# A nanobody against a blue copper protein from Nitrososphaerota

The surface this nanobody covers is made almost entirely of loops, with nonpolar side chains and prolines lying beside a few charged residues. It belongs to a blue (type 1) copper domain-containing protein from Nitrososphaerota. All structures and binding effects described here are computed, and none has been measured.

Target sequence: MKQTIKENTVDIVGIESPFFSPNIINVLPRQTITFDNIDGNQHTITSVKAGTIEPDGKFDSKLLAPGKKFEITLNEKGTYEYFCAVHPPMRGKIIIS

Starting nanobody: QVQLQESGGGLVQAGGSLRLSCAASGRTSSILSMGWFRQAPGTEREFVAAIAWIYGSTYYADSVKGRFTISIDKAKNTVYLQMNSLKPEDTAVYYCAALSLDRSGGAKAYWGQGTQVTVSS

Residues are numbered sequentially along each chain, with no antibody numbering scheme. Each round makes substitutions in the working design, the best so far, and is compared with it.

## The patch around target A85

Round 1 makes L99->I in the binder's CDR3, and computed binding goes down sharply. Leucine lies against target F83, A85 and P88. Isoleucine keeps F83 and A85 and reaches I53, but loses P88. Branching nearer the backbone may suit this nonpolar patch poorly, and L99 stays.

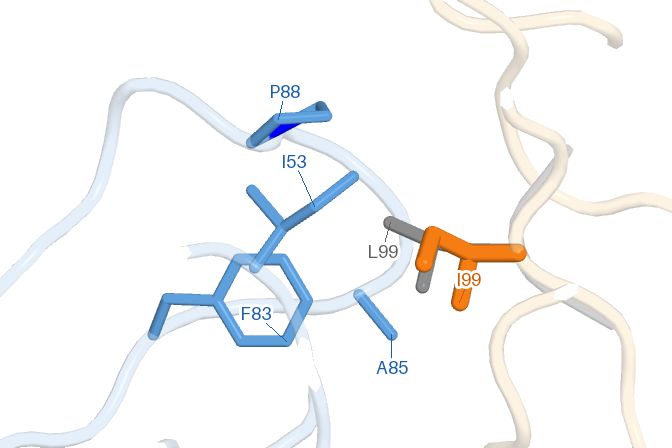
L99->I beside target I53, F83, A85 and P88, with the old side chain gray, the new one orange and target residues blue. Each close-up shows one of several predicted models, with close polar atoms joined by dashes; the text counts only contacts that most of the models share.

In round 2, A107->V in CDR3 is predicted to be neutral. Both residues make a backbone hydrogen bond to target D60, and valine adds contacts with T46, P55 and A85. These bring no clear gain, so alanine remains.

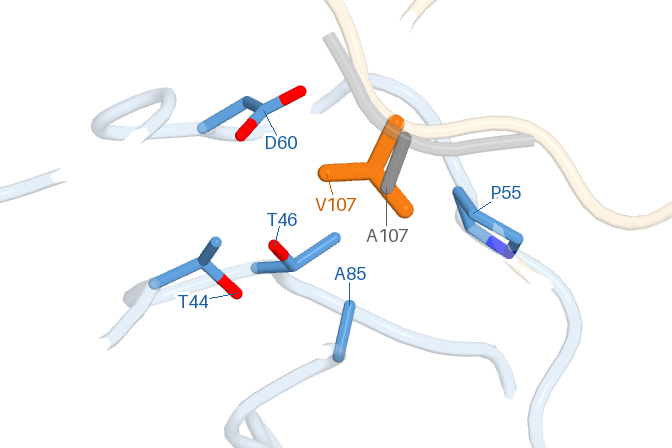
A107->V with target T44, T46, P55, D60 and A85.

Round 3 tries S33->G in CDR1, which is predicted to be strongly deleterious. Serine hydrogen-bonds to the backbone of target A85 and nestles against V86 and P88. With glycine, the nanobody cannot be placed reliably on the target, suggesting that this small polar side chain anchors it.

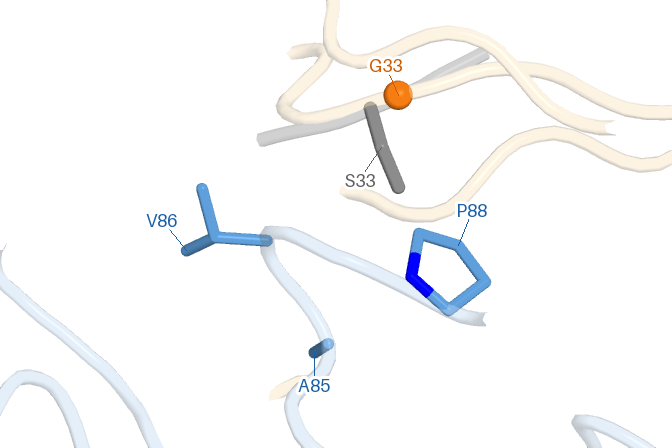
S33->G with target A85, V86 and P88.

Round 4 combines S33->G with G105->S in CDR3, and the variant is predicted to bind far more weakly. Binder G105 only grazes target K62 beforehand, and again the resulting placement is uncertain. S33->G alone suffices for such a loss, so little is learned about position 105. Neither substitution is kept.

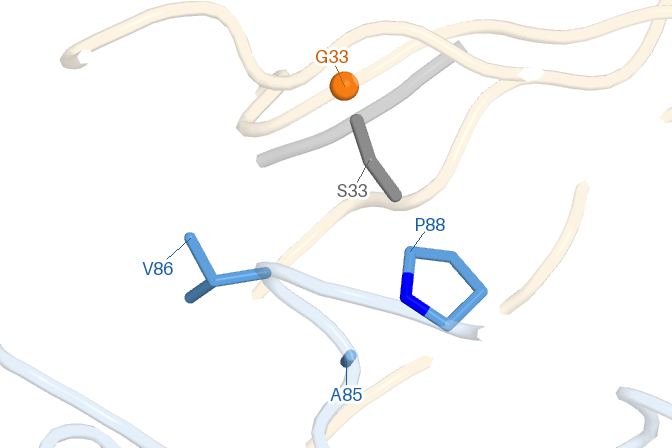
S33->G near target A85, V86 and P88, with the variant laid onto the earlier design's pose.

## CDR3 along target D60, K62 and P55

With G106->Y in round 5, computed binding goes up. Glycine scarcely reaches target D60 and K62, whereas tyrosine rests against both. An aromatic ring can cover the aliphatic stretch of a lysine while tolerating polar neighbors, which may explain the gain. Y106 joins the working design.

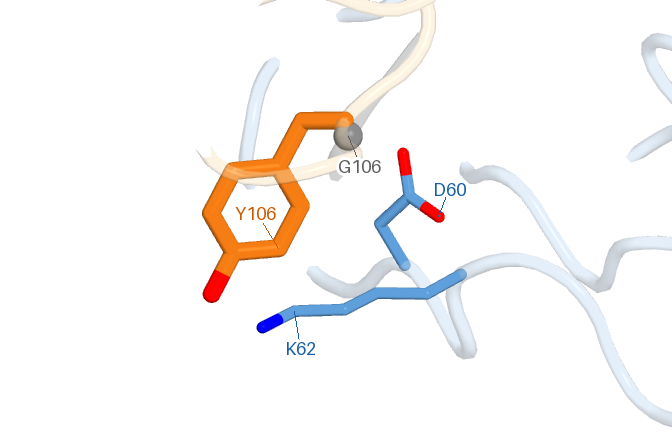
G106->Y with target D60 and K62.

Round 6 retries A107->V, now beside Y106, and computed binding is essentially unchanged. Valine preserves the backbone hydrogen bond to target D60 and adds T44, T46, P55 and A85, while binder L99 picks up I53. More contact need not mean tighter predicted binding, and A107 stays.

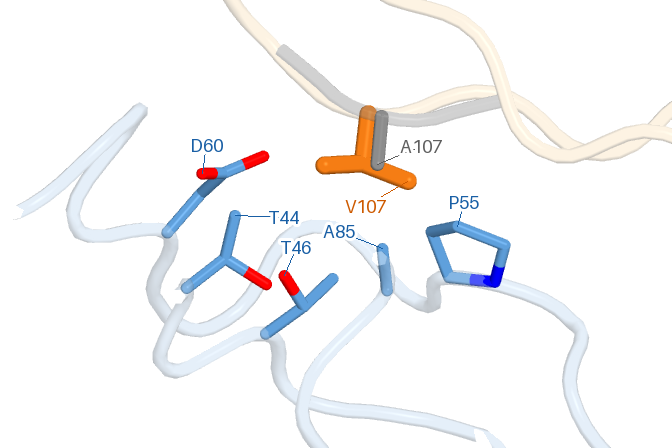
A107->V with target T44, T46, P55, D60 and A85.

Round 7 pairs K108->F with A109->W in CDR3, a combination predicted to be strongly deleterious. The original residues skim target P55, with A109 also near I53 and E54. Tryptophan meets I53, but phenylalanine finds no lasting partner, and the nanobody shifts. Despite new contacts through binder F37, F47 and A50, F37 leaves target I53, and binder S33 loses both P88 and its hydrogen bond to A85. The added bulk may displace that anchor, though neither substitution can be blamed alone. Both are dropped.

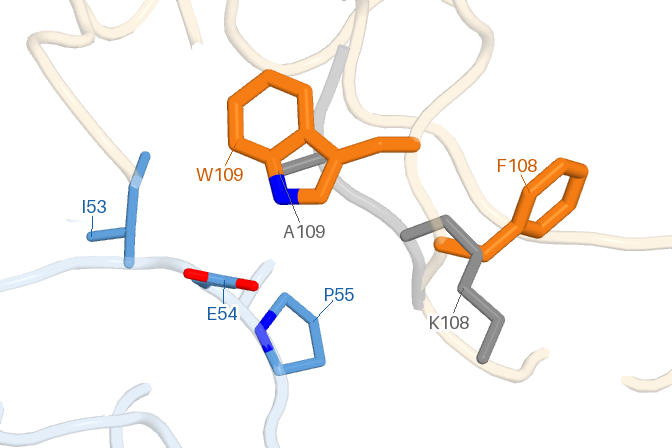
K108->F and A109->W with target I53, E54 and P55.

## CDR2 near target I15, and the flanking loops

After S57->I in CDR2, the round 8 variant is predicted to bind more tightly. Serine only brushes target I15, while isoleucine settles against it, a plausible pairing of nonpolar side chains. The gain comes even though binder Y55 loses contact with target V86 and H87. I57 is carried forward.

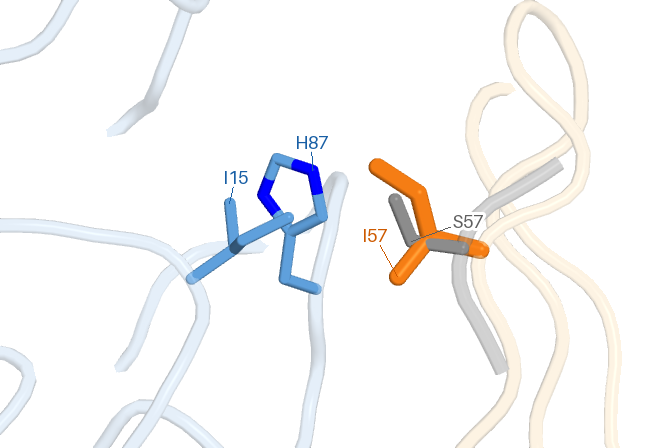
S57->I with target I15 and H87.

Round 9 makes Y106->S in CDR3, and computed binding goes down. Serine hydrogen-bonds to target D60 and K62 in place of tyrosine's packing. At a charged edge, such bonds compete with water and may be worth less than a covering ring. Y106 is retained.

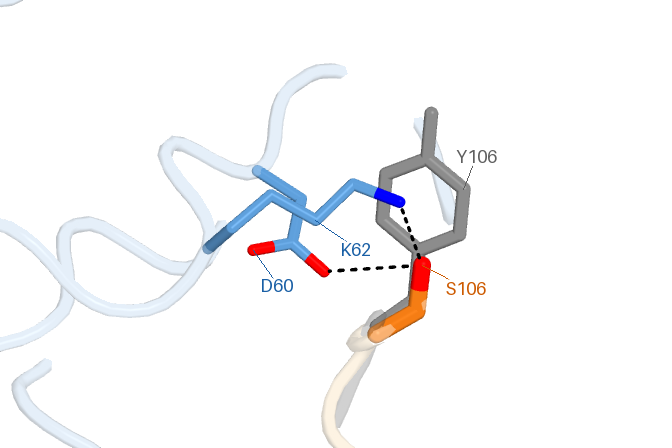
Y106->S with target D60 and K62.

Y59->L in CDR2, the substitution of round 10, is predicted to weaken binding greatly. Tyrosine hydrogen-bonds to the backbone of target I15 and lies against F19, H87 and P89. Leucine touches only P88 and P89, and binder W111 loses its hydrogen bond to target E54. Nonpolar bulk apparently cannot replace the ring and its hydroxyl, so Y59 stays.

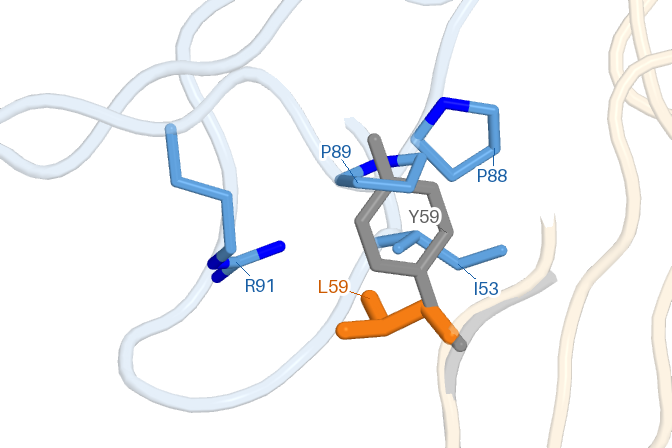
Y59->L with target I53, P88, P89 and R91, the old binder laid onto the new pose.

Round 11 makes L99->M and Y106->Q in CDR3, and the variant is predicted to bind more weakly. Methionine keeps target F83 and A85 and adds I53 and P55, but gives up P88, as isoleucine did. Glutamine retains D60 but not K62. Either loss could matter, and the pair is discarded.

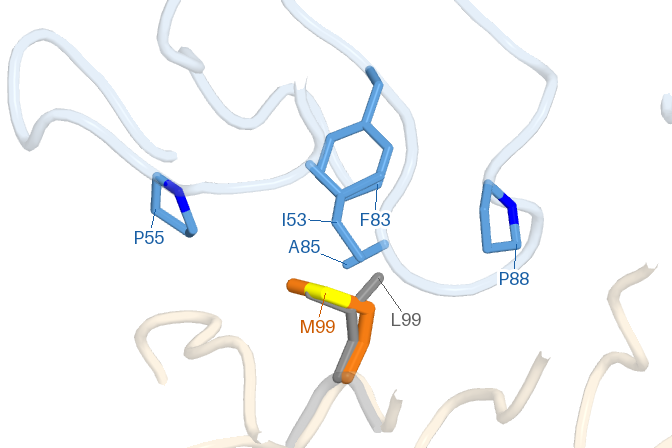
L99->M with target I53, P55, F83, A85 and P88.

In round 12, Y59->L returns with G105->D, and computed binding falls steeply. Aspartate makes fuller contact with target K62 than glycine does, but leucine holds only P89, losing F19, H87 and the hydrogen bond to I15. Y59->L is already costly alone, so the aspartate's own effect is unclear. The working design is unchanged.

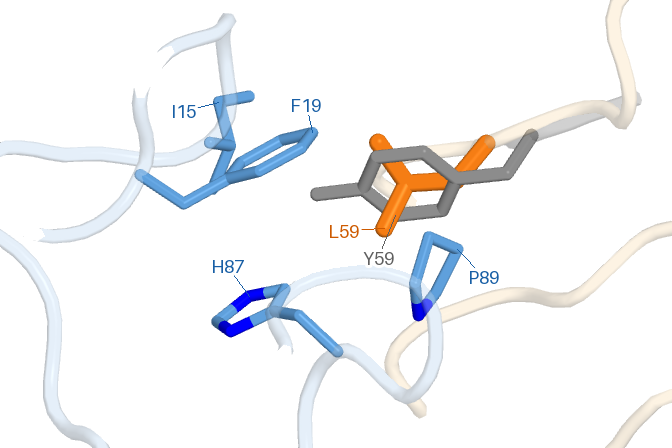
Y59->L with target I15, F19, H87 and P89.

## CDR1, CDR2 and CDR3 around target A85 to P89

Round 13 introduces L32->D in CDR1 and Y55->D in CDR2, together predicted to be highly deleterious. Binder L32 covers target A85 and V86, whereas aspartate keeps only V86. Position 55 goes from grazing target N41 to having no consistent partner. Binder L99 gains P55, but F47 loses P89, A50 loses P88, and S104 loses its backbone hydrogen bond to K62. A charge against the nonpolar patch is a plausible cause, though it is not tested alone. Neither aspartate is kept.

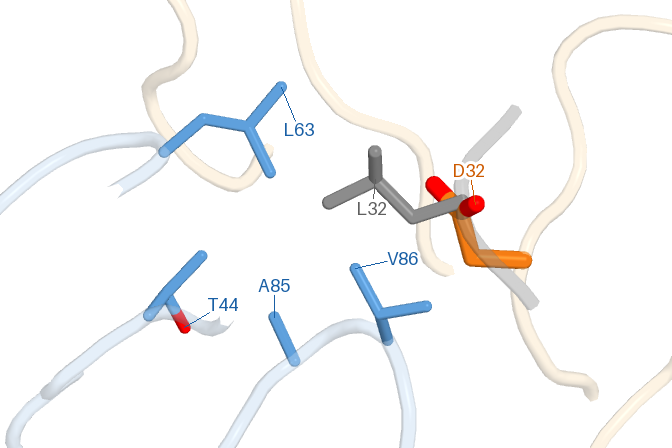
L32->D with target T44, L63, A85 and V86.

Round 14 combines Y55->S with A107->V, and computed binding goes up. Serine gives up tyrosine's faint contact with target N41. Valine again adds T44, T46, P55 and A85 while keeping the backbone bond to D60, and binder L99 gains I53. Valine was neutral in earlier backgrounds and serine is never tested alone, so the contacts do not settle where the gain arises. Both enter the working design.

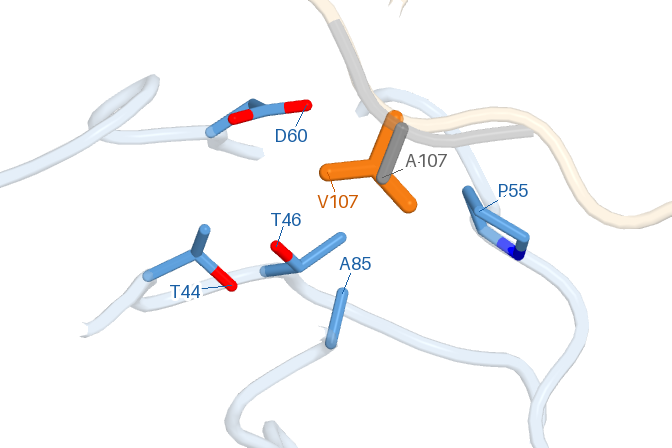
A107->V with target T44, T46, P55, D60 and A85.

With S33->T in round 15, the nanobody is predicted to bind much more weakly. Threonine keeps the hydrogen bond to target A85 and the contact with P88, and trades packing against V86 for a bond to its backbone. However, binder F47, A50 and I57 lose target P89, P88 and I15, respectively. The extra methyl group may nudge the surfaces apart, and serine stays.

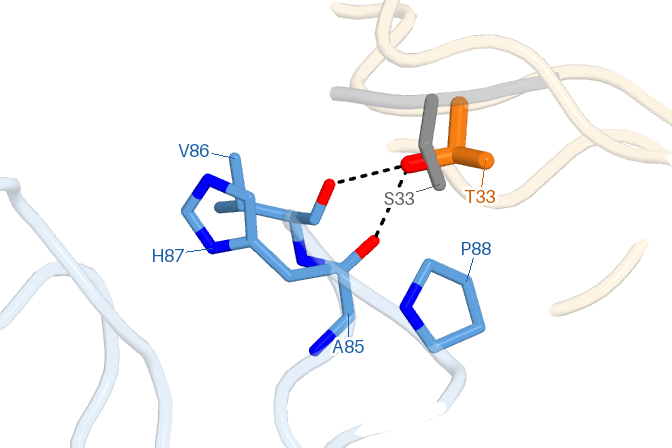
S33->T with target A85, V86, H87 and P88.

Round 16 tests Y59->A, which is predicted to be deleterious. Alanine keeps target P89 but loses H87 and the hydrogen bond to I15, while binder L32 gains target L63. This again points to the tyrosine's ring and hydroxyl, although the contacts do not explain why leucine costs more than alanine. Y59 is retained.

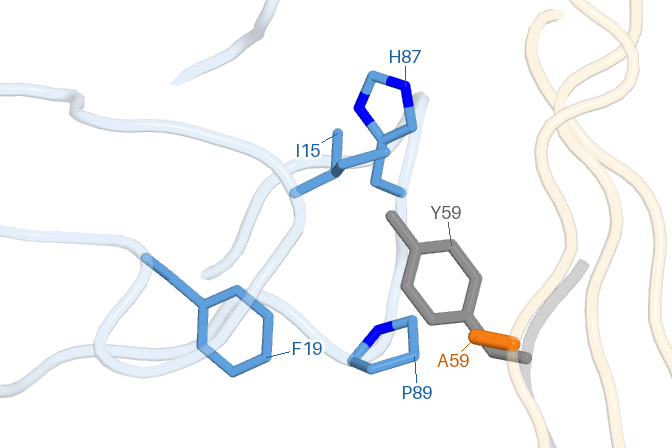
Y59->A with target I15, F19, H87 and P89.

## What this target wants from a binder

The best design is that of round 14, carrying Y55->S, S57->I, G106->Y and A107->V. It is predicted to bind far more tightly than the starting nanobody, with a confidently modelled interface.

Final nanobody: QVQLQESGGGLVQAGGSLRLSCAASGRTSSILSMGWFRQAPGTEREFVAAIAWISGITYYADSVKGRFTISIDKAKNTVYLQMNSLKPEDTAVYYCAALSLDRSGYVKAYWGQGTQVTVSS

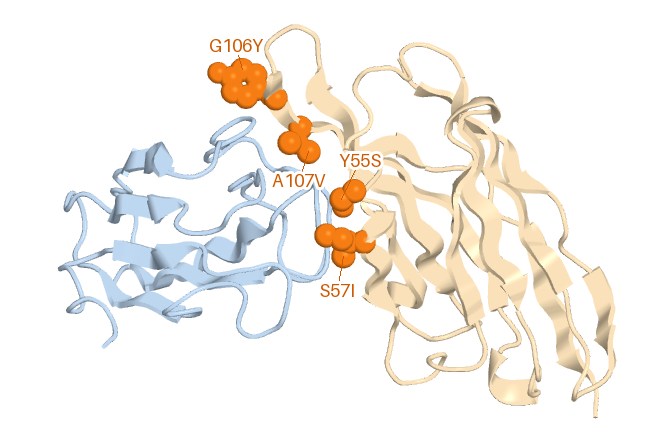
The final complex, with the target pale blue, the binder pale orange and side chains that differ from the start as orange spheres.

At the center, the predictions favor serine at binder position 33, bonded to the backbone of target A85, and leucine at 99, spanning I53, F83, A85 and P88. Binder L32 covers A85 and V86, while framework F37 and W111 meet I53, although these two are never varied.

Around that center, they favor tyrosine at 59 for the backbone of target I15 and for H87 and P89, isoleucine at 57 against I15, and tyrosine at 106 across D60 and K62. S55 and V107 are favored as a pair.

The predictions argue against shrinking or enlarging S33, reshaping L99, and replacing Y59 or Y106 with smaller residues. They also disfavor paired aspartates at 32 and 55, and paired aromatics at 108 and 109.